User: What is the target?

Advisor: It is diaminobutyrate acetyltransferase from Fodinicurvata, an enzyme of ectoine biosynthesis. The structures and binding effects described here all come from computation, not measurement.

User: Here are the sequences.

Target: MAESNGTKDQASDGLTLRAATSEDGSDVWQLIRESGPLDENSMYCNTLQCDHFGETCVIAELEGQIVGWVSAFILPNAPDTLFIWQVAVDSKARGMGVARRMLEHLLARDVCADIKRLQTTITADNEASWALFNSFADHMDATLEREPHYKRDTHFEGRHATEYMVTISEIEASEARKTATEDGKAKVAP

Starting 65-residue minibinder: QKIRLYKFGNNIYDEDGHEVGNVKDRELLISFLRENPDYIEDVIEFLREIGEEELAEEVIREFLQ

Folding the sequences together gives this model.
Amino acid sequence: MAESNGTKDQASDGLTLRAATSEDGSDVWQLIRESGPLDENSMYCNTLQCDHFGETCVIAELEGQIVGWVSAFILPNAPDTLFIWQVAVDSKARGMGVARRMLEHLLARDVCADIKRLQTTITADNEASWALFNSFADHMDATLEREPHYKRDTHFEGRHATEYMVTISEIEASEARKTATEDGKAKVAP
Amino acid sequence: QKIRLYKFGNNIYDEDGHEVGNVKDRELLISFLRENPDYIEDVIEFLREIGEEELAEEVIREFLQ
């Protein structure tokens, strides 16, 4: 079963990790809707992400079914920074470390060779996302920092909670590759 | 397989951000573990790490006794 994305990873437990293509958009959209109270993007938006940012997105599959999704892109104005837009993991794949494995796989890709930090935005009450990104930072032995960034009043006119910029710093693609291929934690030097 | 767990407030999450239980709601946690037995040993270890000894003993009695 050949993959056209050139970044496929197959584990002994059957989990397959790969880049996204335009043909994945509807499956990604369905996964997000079935994964509970995530902010919805249109199916068109997910298709655009898969098509144009596919090399920095991750599809996780188990038994031919999508069970995980990372939407990400490299910041145009900060090319050493990978911004994570969405992470979703199907509950039927719980206990397999799918989110961590997707992020490690992504950071190990050639397109991410110069990435030194990971960013995302999280609202204060989104405990699931805080758990996910704190656990990833712990796994990478990296520093996680947060600060208010897109503010409820000034950016969203009171219609959306403040999004905190979360920065996981002092990571290197070489350390991510070691972590993705070895059962060990990356160390972050001051 | 080692399942990593995290606590925020009273809620327990796994590393994928899925809720596993709540330290103030024993029935929610027990119900989860009945449906997800692979978590049992890691939940016991985690509860002891965060000082929830009575809840850890309850899980042991329910599933490992």
């Amino acid at each position: 079963m050949a993959e056209s994305n050139g970044t496929k990873d197959q584990a002994s437990d059957g989990l397959t990790l790969r880049a996204a293509t335009s043909e994945d958009g509807s499956d990604v959209w369905q996964l997000i809707r079935e994964s509970g109270p995530l902010d919805e993007n249109s199916m068109y938006c997910n298709t655009l992400q898969c098509d144009h940012f596919g090399e920095t997105c991750v599809i996780a599959e188990l038994e031919g079914q999508i069970v995980g999704w990372v939407s990400a892109f490299i910041l145009p104005n900060a090319p050493d920074t990978l911004f994570i837009w969405q992470v979703a993991v199907d509950s039927k794949a719980r206990g397999m470390g799918v989110a961590r494995r997707m992020l490690e796989h992504l950071l190990a890709r050639d397109v991410c060779a110069d990435i030194k930090r990971l960013q995302t935005t999280i609202t204060a009450d989104n405990e699931a996302s805080w758990a996910l990104f704190n656990s990833f930072a712990d796994h990478m032995d990296a520093t996680l920092e947060r600060e208010p960034h897109y503010k409820r009043d000034t950016h969203f006119e009171g219609r959306h909670a403040t999004e905190y910029m979360v920065t996981i710093s002092e990571i290197e693609a070489s350390e991510a590759r070691k972590t993705a291929t070895e059962d060990g934690k990356a160390k972050v030097a001051p | 397989q080692k399942i990593r767990l995290y606590k925020f407030g009273n809620n327990i999450y796994d590393e994928d951000g899925h809720e596993v239980g709540n330290v103030k709601d024993r029935e929610l946690l027990i119900s989860f573990l009945r449906e997800n037995p692979d978590y049992i040993e890691d939940v016991i270890e985690f509860l002891r790490e965060i000082g929830e000894e009575e809840l850890a003993e309850e899980v042991i009695r329910e599933f490992l006794q």

Where is the site?

Advisor: It spans a target loop including Val89, Ser91, Arg94, Gly95 and Gly97, the helix beginning at Val98, Ala99 and Arg100, and a helical face from Glu127 to Asp138. Residues numbered above 65 are always the target's, and every change is to the binder.

User: The first candidate is E15P+F32H. Binder Glu15, in a loop, lies against target Gly97 and forms a salt bridge with Arg100. Phe32, in the first helix, touches target Arg94. What happens?

Advisor: The pair is computed to be unfavorable, so the starting design stays. Pro15 only grazes target Ala131, Leu132 and Ser135, and His32 has no lasting contact. Proline cannot form the salt bridge, a plausible cost, though either change could contribute.

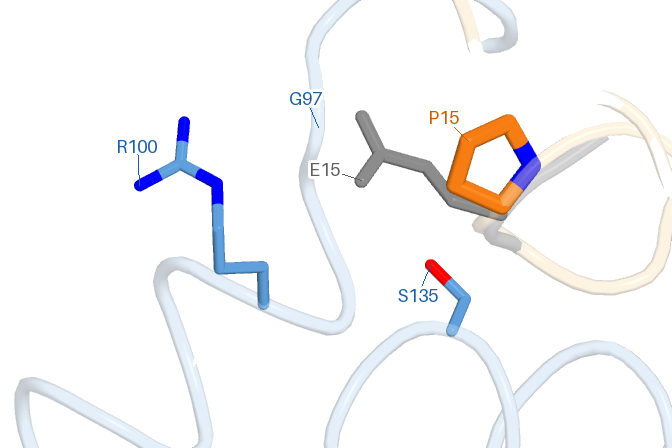
E15P near target Gly97, Arg100 and Ser135, with the old side chain gray, the new one orange and target residues blue. These views use one predicted model apiece and draw its polar contacts as dashes; the discussion ignores those that don't recur across predictions.

User: What about F8V+H18F? Binder Phe8, on the first strand, touches target Glu127, Trp130, Ala131 and Asn134. Loop residue His18 touches Val89 and Ser91 and hydrogen-bonds to the Val89 backbone.

Advisor: This is expected to be a stronger binder and becomes the best design so far. Val8 keeps only Glu127 and Ala131. Phe18 gives up the hydrogen bond but adds Arg94 to its contacts, while binder Asp16 gains Gly97. A nonpolar ring may suit the valine and the arginine's long side chain, though the two changes share the credit.

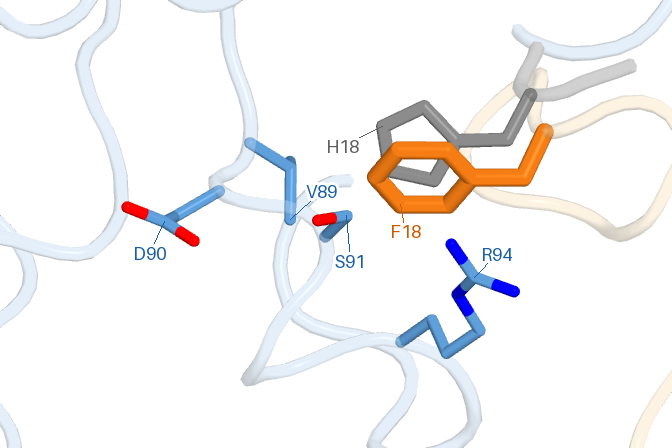
H18F beside target Val89, Ser91 and Arg94.

User: And Y6I+E58M on that design? Binder Tyr6, on the first strand, now rests on target Ala131 and Asn134. Glu58, in the third helix, makes no consistent contact.

Advisor: The result is computed to be unfavorable and is dropped. Ile6 keeps both contacts, and Met58 makes none. Elsewhere, binder Asp14 and Glu19 engage target Arg94, but Ile3 loses Gly95 and Tyr39 loses both Arg94 and Gly95. That rearrangement may be the cost, though its cause is unclear.

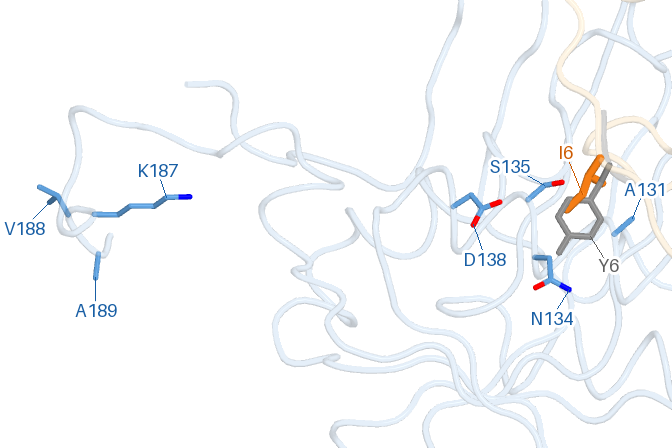
Y6I near target Ala131, Asn134 and Ser135.

User: How does Y6I+E53Y fare? Tyr6 has the same partners, and Glu53, in the binder's third helix, has no steady ones.

Advisor: Predicted binding is essentially unchanged, so the best design so far stands. Ile6 touches target Ala131 alone, and Tyr53 stays off the interface. Isoleucine seems tolerable here, hinting that the previous setback involves E58M.

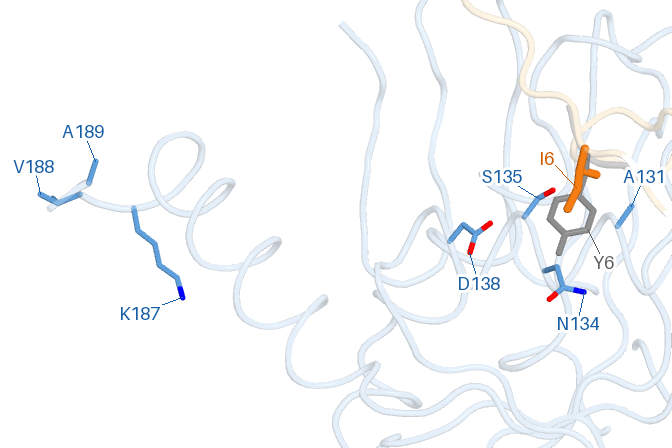
Y6I beside target Ala131, Asn134 and Asp138.

User: Take E15L+F32V. Binder Glu15 touches target Gly97 and pairs with Arg100, while Phe32 just brushes Arg94.

Advisor: A much weaker binder is expected, and it is set aside. The model cannot place it reliably, so there are no new contacts to read. Leucine offers no charge to Arg100, which may matter more than shrinking the lightly engaged Phe32.

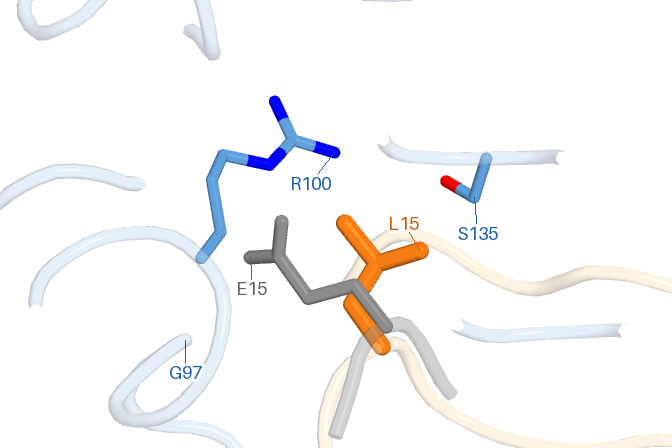
E15L near target Gly97, Arg100 and Ser135.

User: What of R4Y+Y6I+E53Y+E54D? Binder Arg4, in a loop, hydrogen-bonds to target His139 and sits near Arg100. Tyr6 touches Ala131 and Asn134. Glu53 and Glu54, in the third helix, have no regular partners.

Advisor: Together they are computed to be favorable, and all four carry forward. Ile6 retains both contacts, while Tyr4, Tyr53 and Asp54 make no steady ones. Since Y6I+E53Y is neutral, the gain points to R4Y or E54D. Removing a positive charge beside target Arg100 plausibly relieves repulsion.

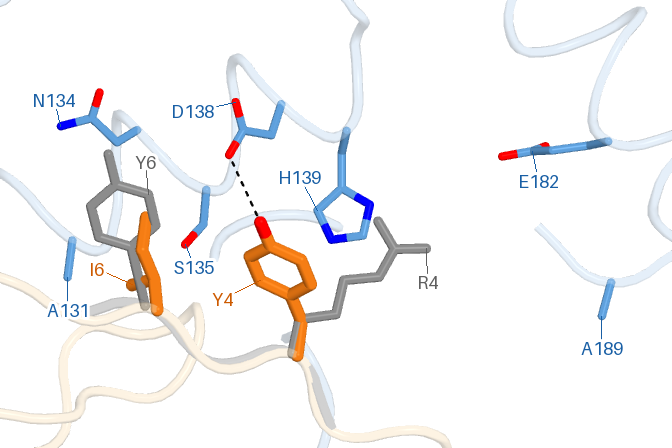
Y6I and R4Y near target Ala131, Asn134, Asp138 and His139.

User: Consider V8T+E19Q+F32W+Y39H. Binder Val8 touches target Glu127 and Ala131. Loop residue Glu19 grazes Arg94, and Phe32 leans on it. Tyr39, in the second helix, touches Arg94 and Gly95 and hydrogen-bonds to the Gly95 backbone.

Advisor: This set is computed to be strongly unfavorable and is not kept. Thr8 retains only Glu127, Trp32 scarcely reaches Arg94, and Gln19 and His39 lose contact. The hold on both the target's loop and its helical face thins, which probably explains the drop without singling out one change.

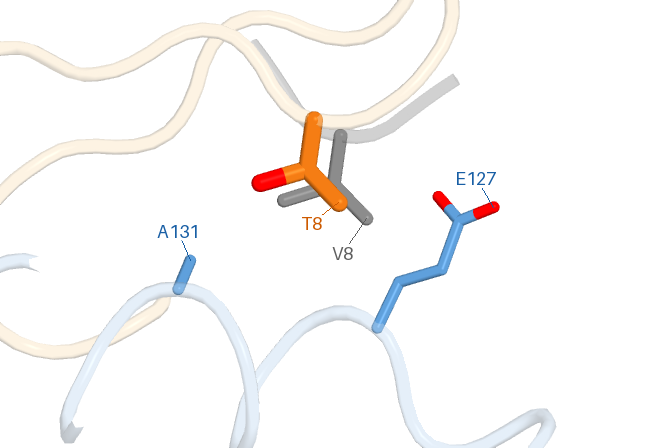
V8T beside target Glu127 and Ala131.

User: And Y13S+E15D+F32M+Y39M? Binder Tyr13, on the second strand, hydrogen-bonds to target Glu127 and covers Ala128 and Ala131. Glu15 pairs with Arg100, Phe32 touches Arg94, and Tyr39 holds Arg94 and Gly95.

Advisor: It is expected to be a far weaker binder and is discarded, with no trustworthy bound arrangement emerging. Three aromatic rings disappear at once, likely costing much contact surface. Aspartate keeps the charge with less reach, but its own effect cannot be separated.

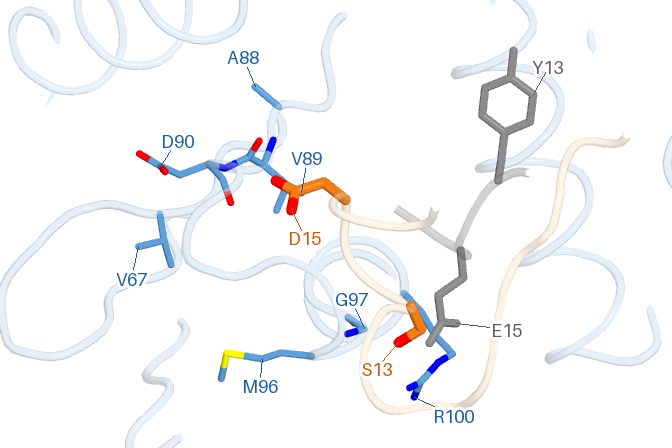
E15D and Y13S, overlaid on the earlier design's pose, with target Val89, Gly97 and Arg100.

User: What does E15P+Y39F do? Binder Glu15 meets target Gly97 and Arg100, and Tyr39 meets Arg94 and Gly95, with a hydrogen bond to the latter's backbone.

Advisor: The effect is computed to be heavily unfavorable, so neither stays. Pro15 skims target Ala99, Leu132 and Ser135, Phe39 hardly touches its partners, and binder Asp16 loses Gly97. Losing both the carboxylate and the tyrosine hydroxyl probably removes two polar anchors.

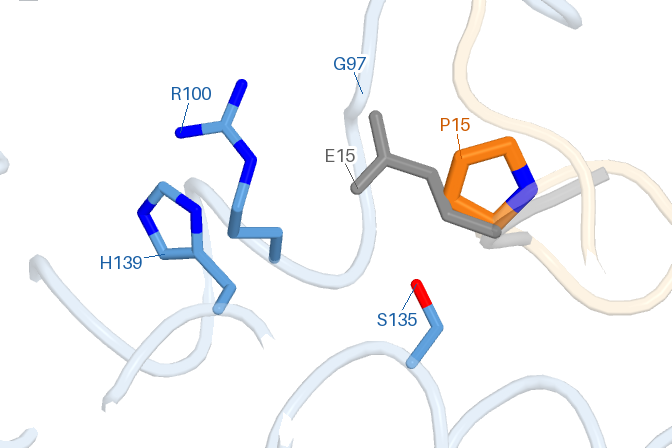
E15P near target Gly97, Arg100 and His139.

User: How about D16W+F18I? Binder Asp16, in a loop, touches target Val89 and Gly97 and hydrogen-bonds to the backbone of Val98 and Ala99. Phe18 rests on Val89, Ser91 and Arg94.

Advisor: Expect a much weaker binder, with no dependable placement, so it is dropped. Backbone NH groups at the start of a helix welcome a small carboxylate. Tryptophan cannot accept those bonds and may crowd the spot, though losing the Phe18 ring could also matter.

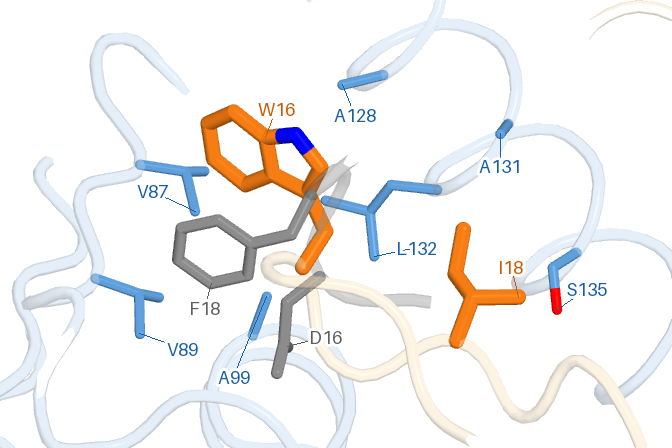
D16W and F18I near target Val89, Ala99 and Leu132.

User: What about K24N+L28K? Neither binder Lys24, in a loop, nor Leu28, in the first helix, has a steady target contact.

Advisor: The pair is computed to be favorable and joins the best design so far. Neither new residue settles on the target, but binder Asn36 gains a hydrogen bond to target Arg94. The effect may be indirect, since contacts at the changed positions do not explain it.

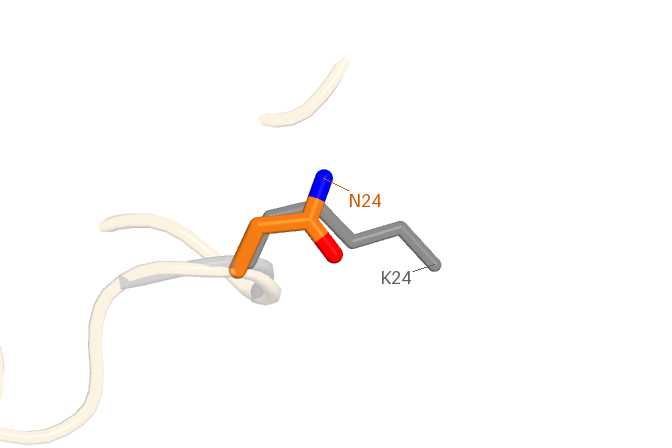
K24N, with no target residue close enough to draw.

User: Take Y4W+D16V. Binder Tyr4 lightly touches target Arg100, and Asp16 bonds to the backbone of Val98 and Ala99.

Advisor: This candidate is expected to be a far weaker binder and goes no further. Its position on the target is uncertain. Valine, like tryptophan, has no side-chain acceptor for that backbone, suggesting that Asp16 supplies more than a good fit in size, although Y4W may contribute.

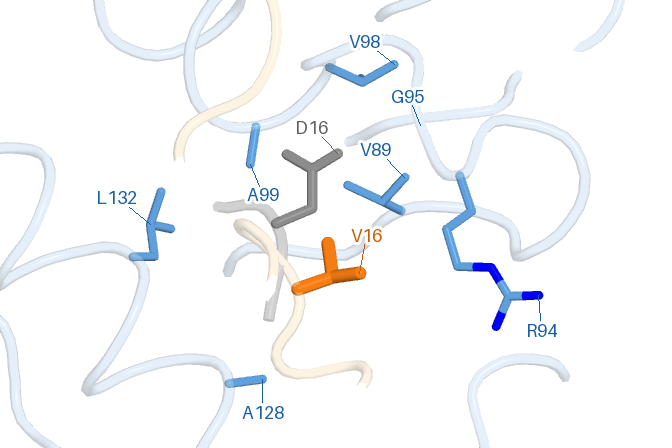
D16V near target Val89, Val98 and Ala99.

User: And Y4A+E15R+F18T+Y39R? Binder Tyr4 brushes target Arg100, Glu15 pairs with it, Phe18 covers Val89, Ser91 and Arg94, and Tyr39 holds Arg94 and Gly95.

Advisor: The combination is computed to be very unfavorable and is rejected, with no credible complex to inspect. It puts arginines where the binder faces target Arg100 and Arg94, so repulsion is a likely factor, alongside the lost rings.

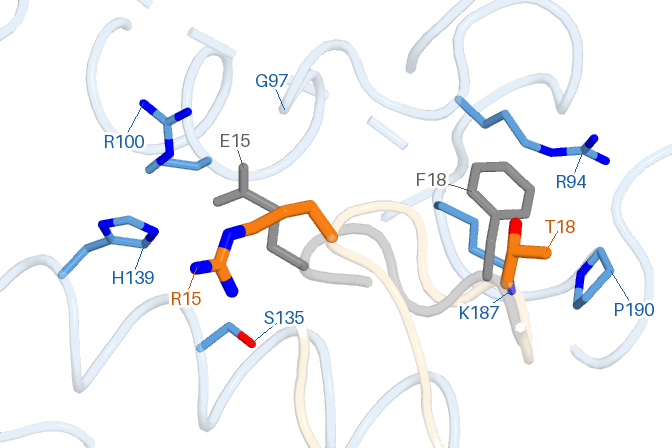
E15R and F18T, superimposed on the earlier design's pose, with target Arg94, Gly97 and Arg100.

User: How does N11A+N36K do? Binder Asn11, on the second strand, hydrogen-bonds to target Glu127, and loop residue Asn36 to Arg94.

Advisor: It is computed to be about neutral and is not adopted. Both hydrogen bonds go, and binder Ile3 and Tyr39 lose their hold on the target loop. However, binder Asp14 forms a salt bridge with Arg94, and both Asp14 and Asp16 bond to the Gly95 backbone, which may compensate.

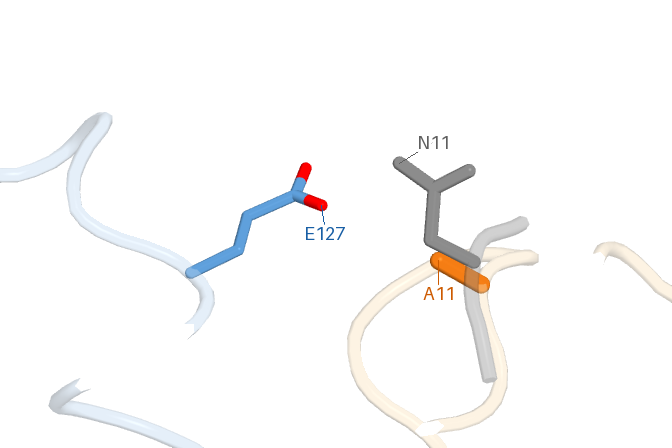
N11A beside target Glu127.

User: What of I6L+E15W? Binder Ile6 touches target Ala131 and Asn134, while Glu15 lies against Gly97 and pairs with Arg100.

Advisor: A far weaker binder is expected, so both are dropped. No reliable docking is found. Isoleucine to leucine is a modest swap, making the bulky, uncharged replacement of Glu15 the likelier cause.

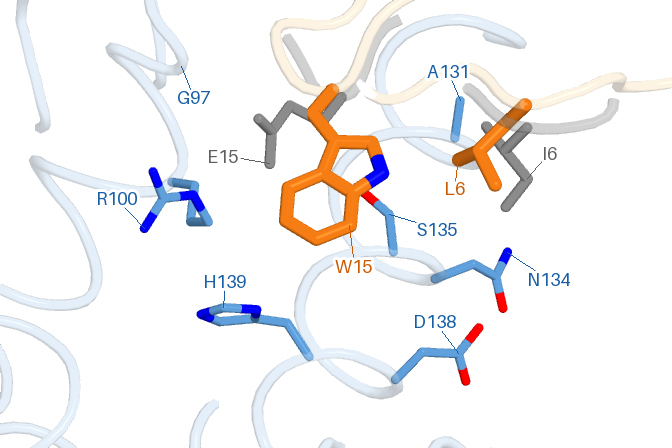
E15W and I6L near target Gly97, Arg100, Ala131 and Asn134.

User: And Y4R+F18H, which restores two starting residues? Binder Tyr4 grazes target Arg100, and Phe18 touches Val89, Ser91 and Arg94.

Advisor: The reversal is computed to be unfavorable and is not kept. Arg4 again sits near the like charge of Arg100. His18 regains its backbone hydrogen bond but touches only Val89, while binder Ile6 loses Asn134 and Asp16 loses Gly97. This fits the earlier readings of both positions without separating them.

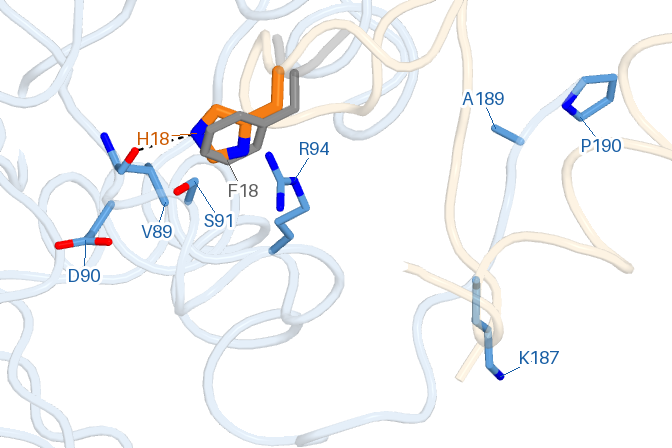
F18H beside target Val89, Ser91 and Arg94.

User: Which design is best overall?

Advisor: The one carrying R4Y+Y6I+F8V+H18F+K24N+L28K+E53Y+E54D. It is expected to be a much stronger binder than the start, and its interface is confidently predicted.

Final sequence: QKIYLIKVGNNIYDEDGFEVGNVNDREKLISFLRENPDYIEDVIEFLREIGEYDLAEEVIREFLQ

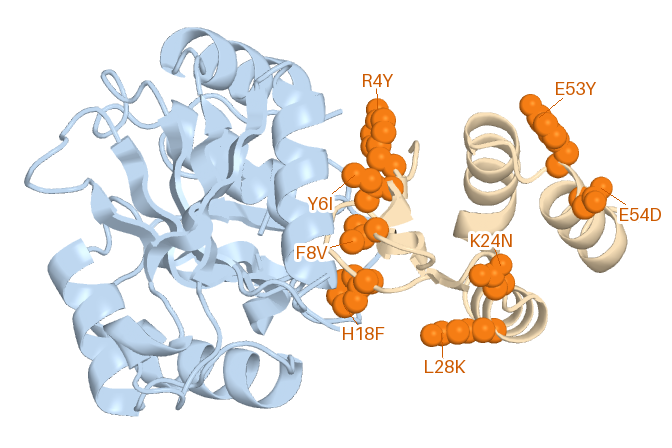
The final complex, with the target pale blue, the binder pale orange and side chains that differ from the start as orange spheres.

User: What does this target want from a binder?

Advisor: The predictions favor two acidic anchors: binder Glu15 paired with target Arg100, and Asp16 accepting backbone hydrogen bonds from Val98 and Ala99. Every candidate replacing either is predicted to bind more weakly, although each also carries other changes.

Against the target loop, they favor aromatic binder residues: Phe18 over Val89, Ser91 and Arg94, Phe32 on Arg94, and Tyr39 bonding to the Gly95 backbone. On the helical face, binder Tyr13 bonds to Glu127 and covers Ala128 and Ala131, while the smaller nonpolar Ile6 and Val8 suffice nearby. The hydrogen bonds from binder Asn11 and Asn36 appear replaceable.

The predictions argue against positive charge facing target Arg100, nonpolar residues in place of the acidic anchors, and stripping several aromatic contacts at once.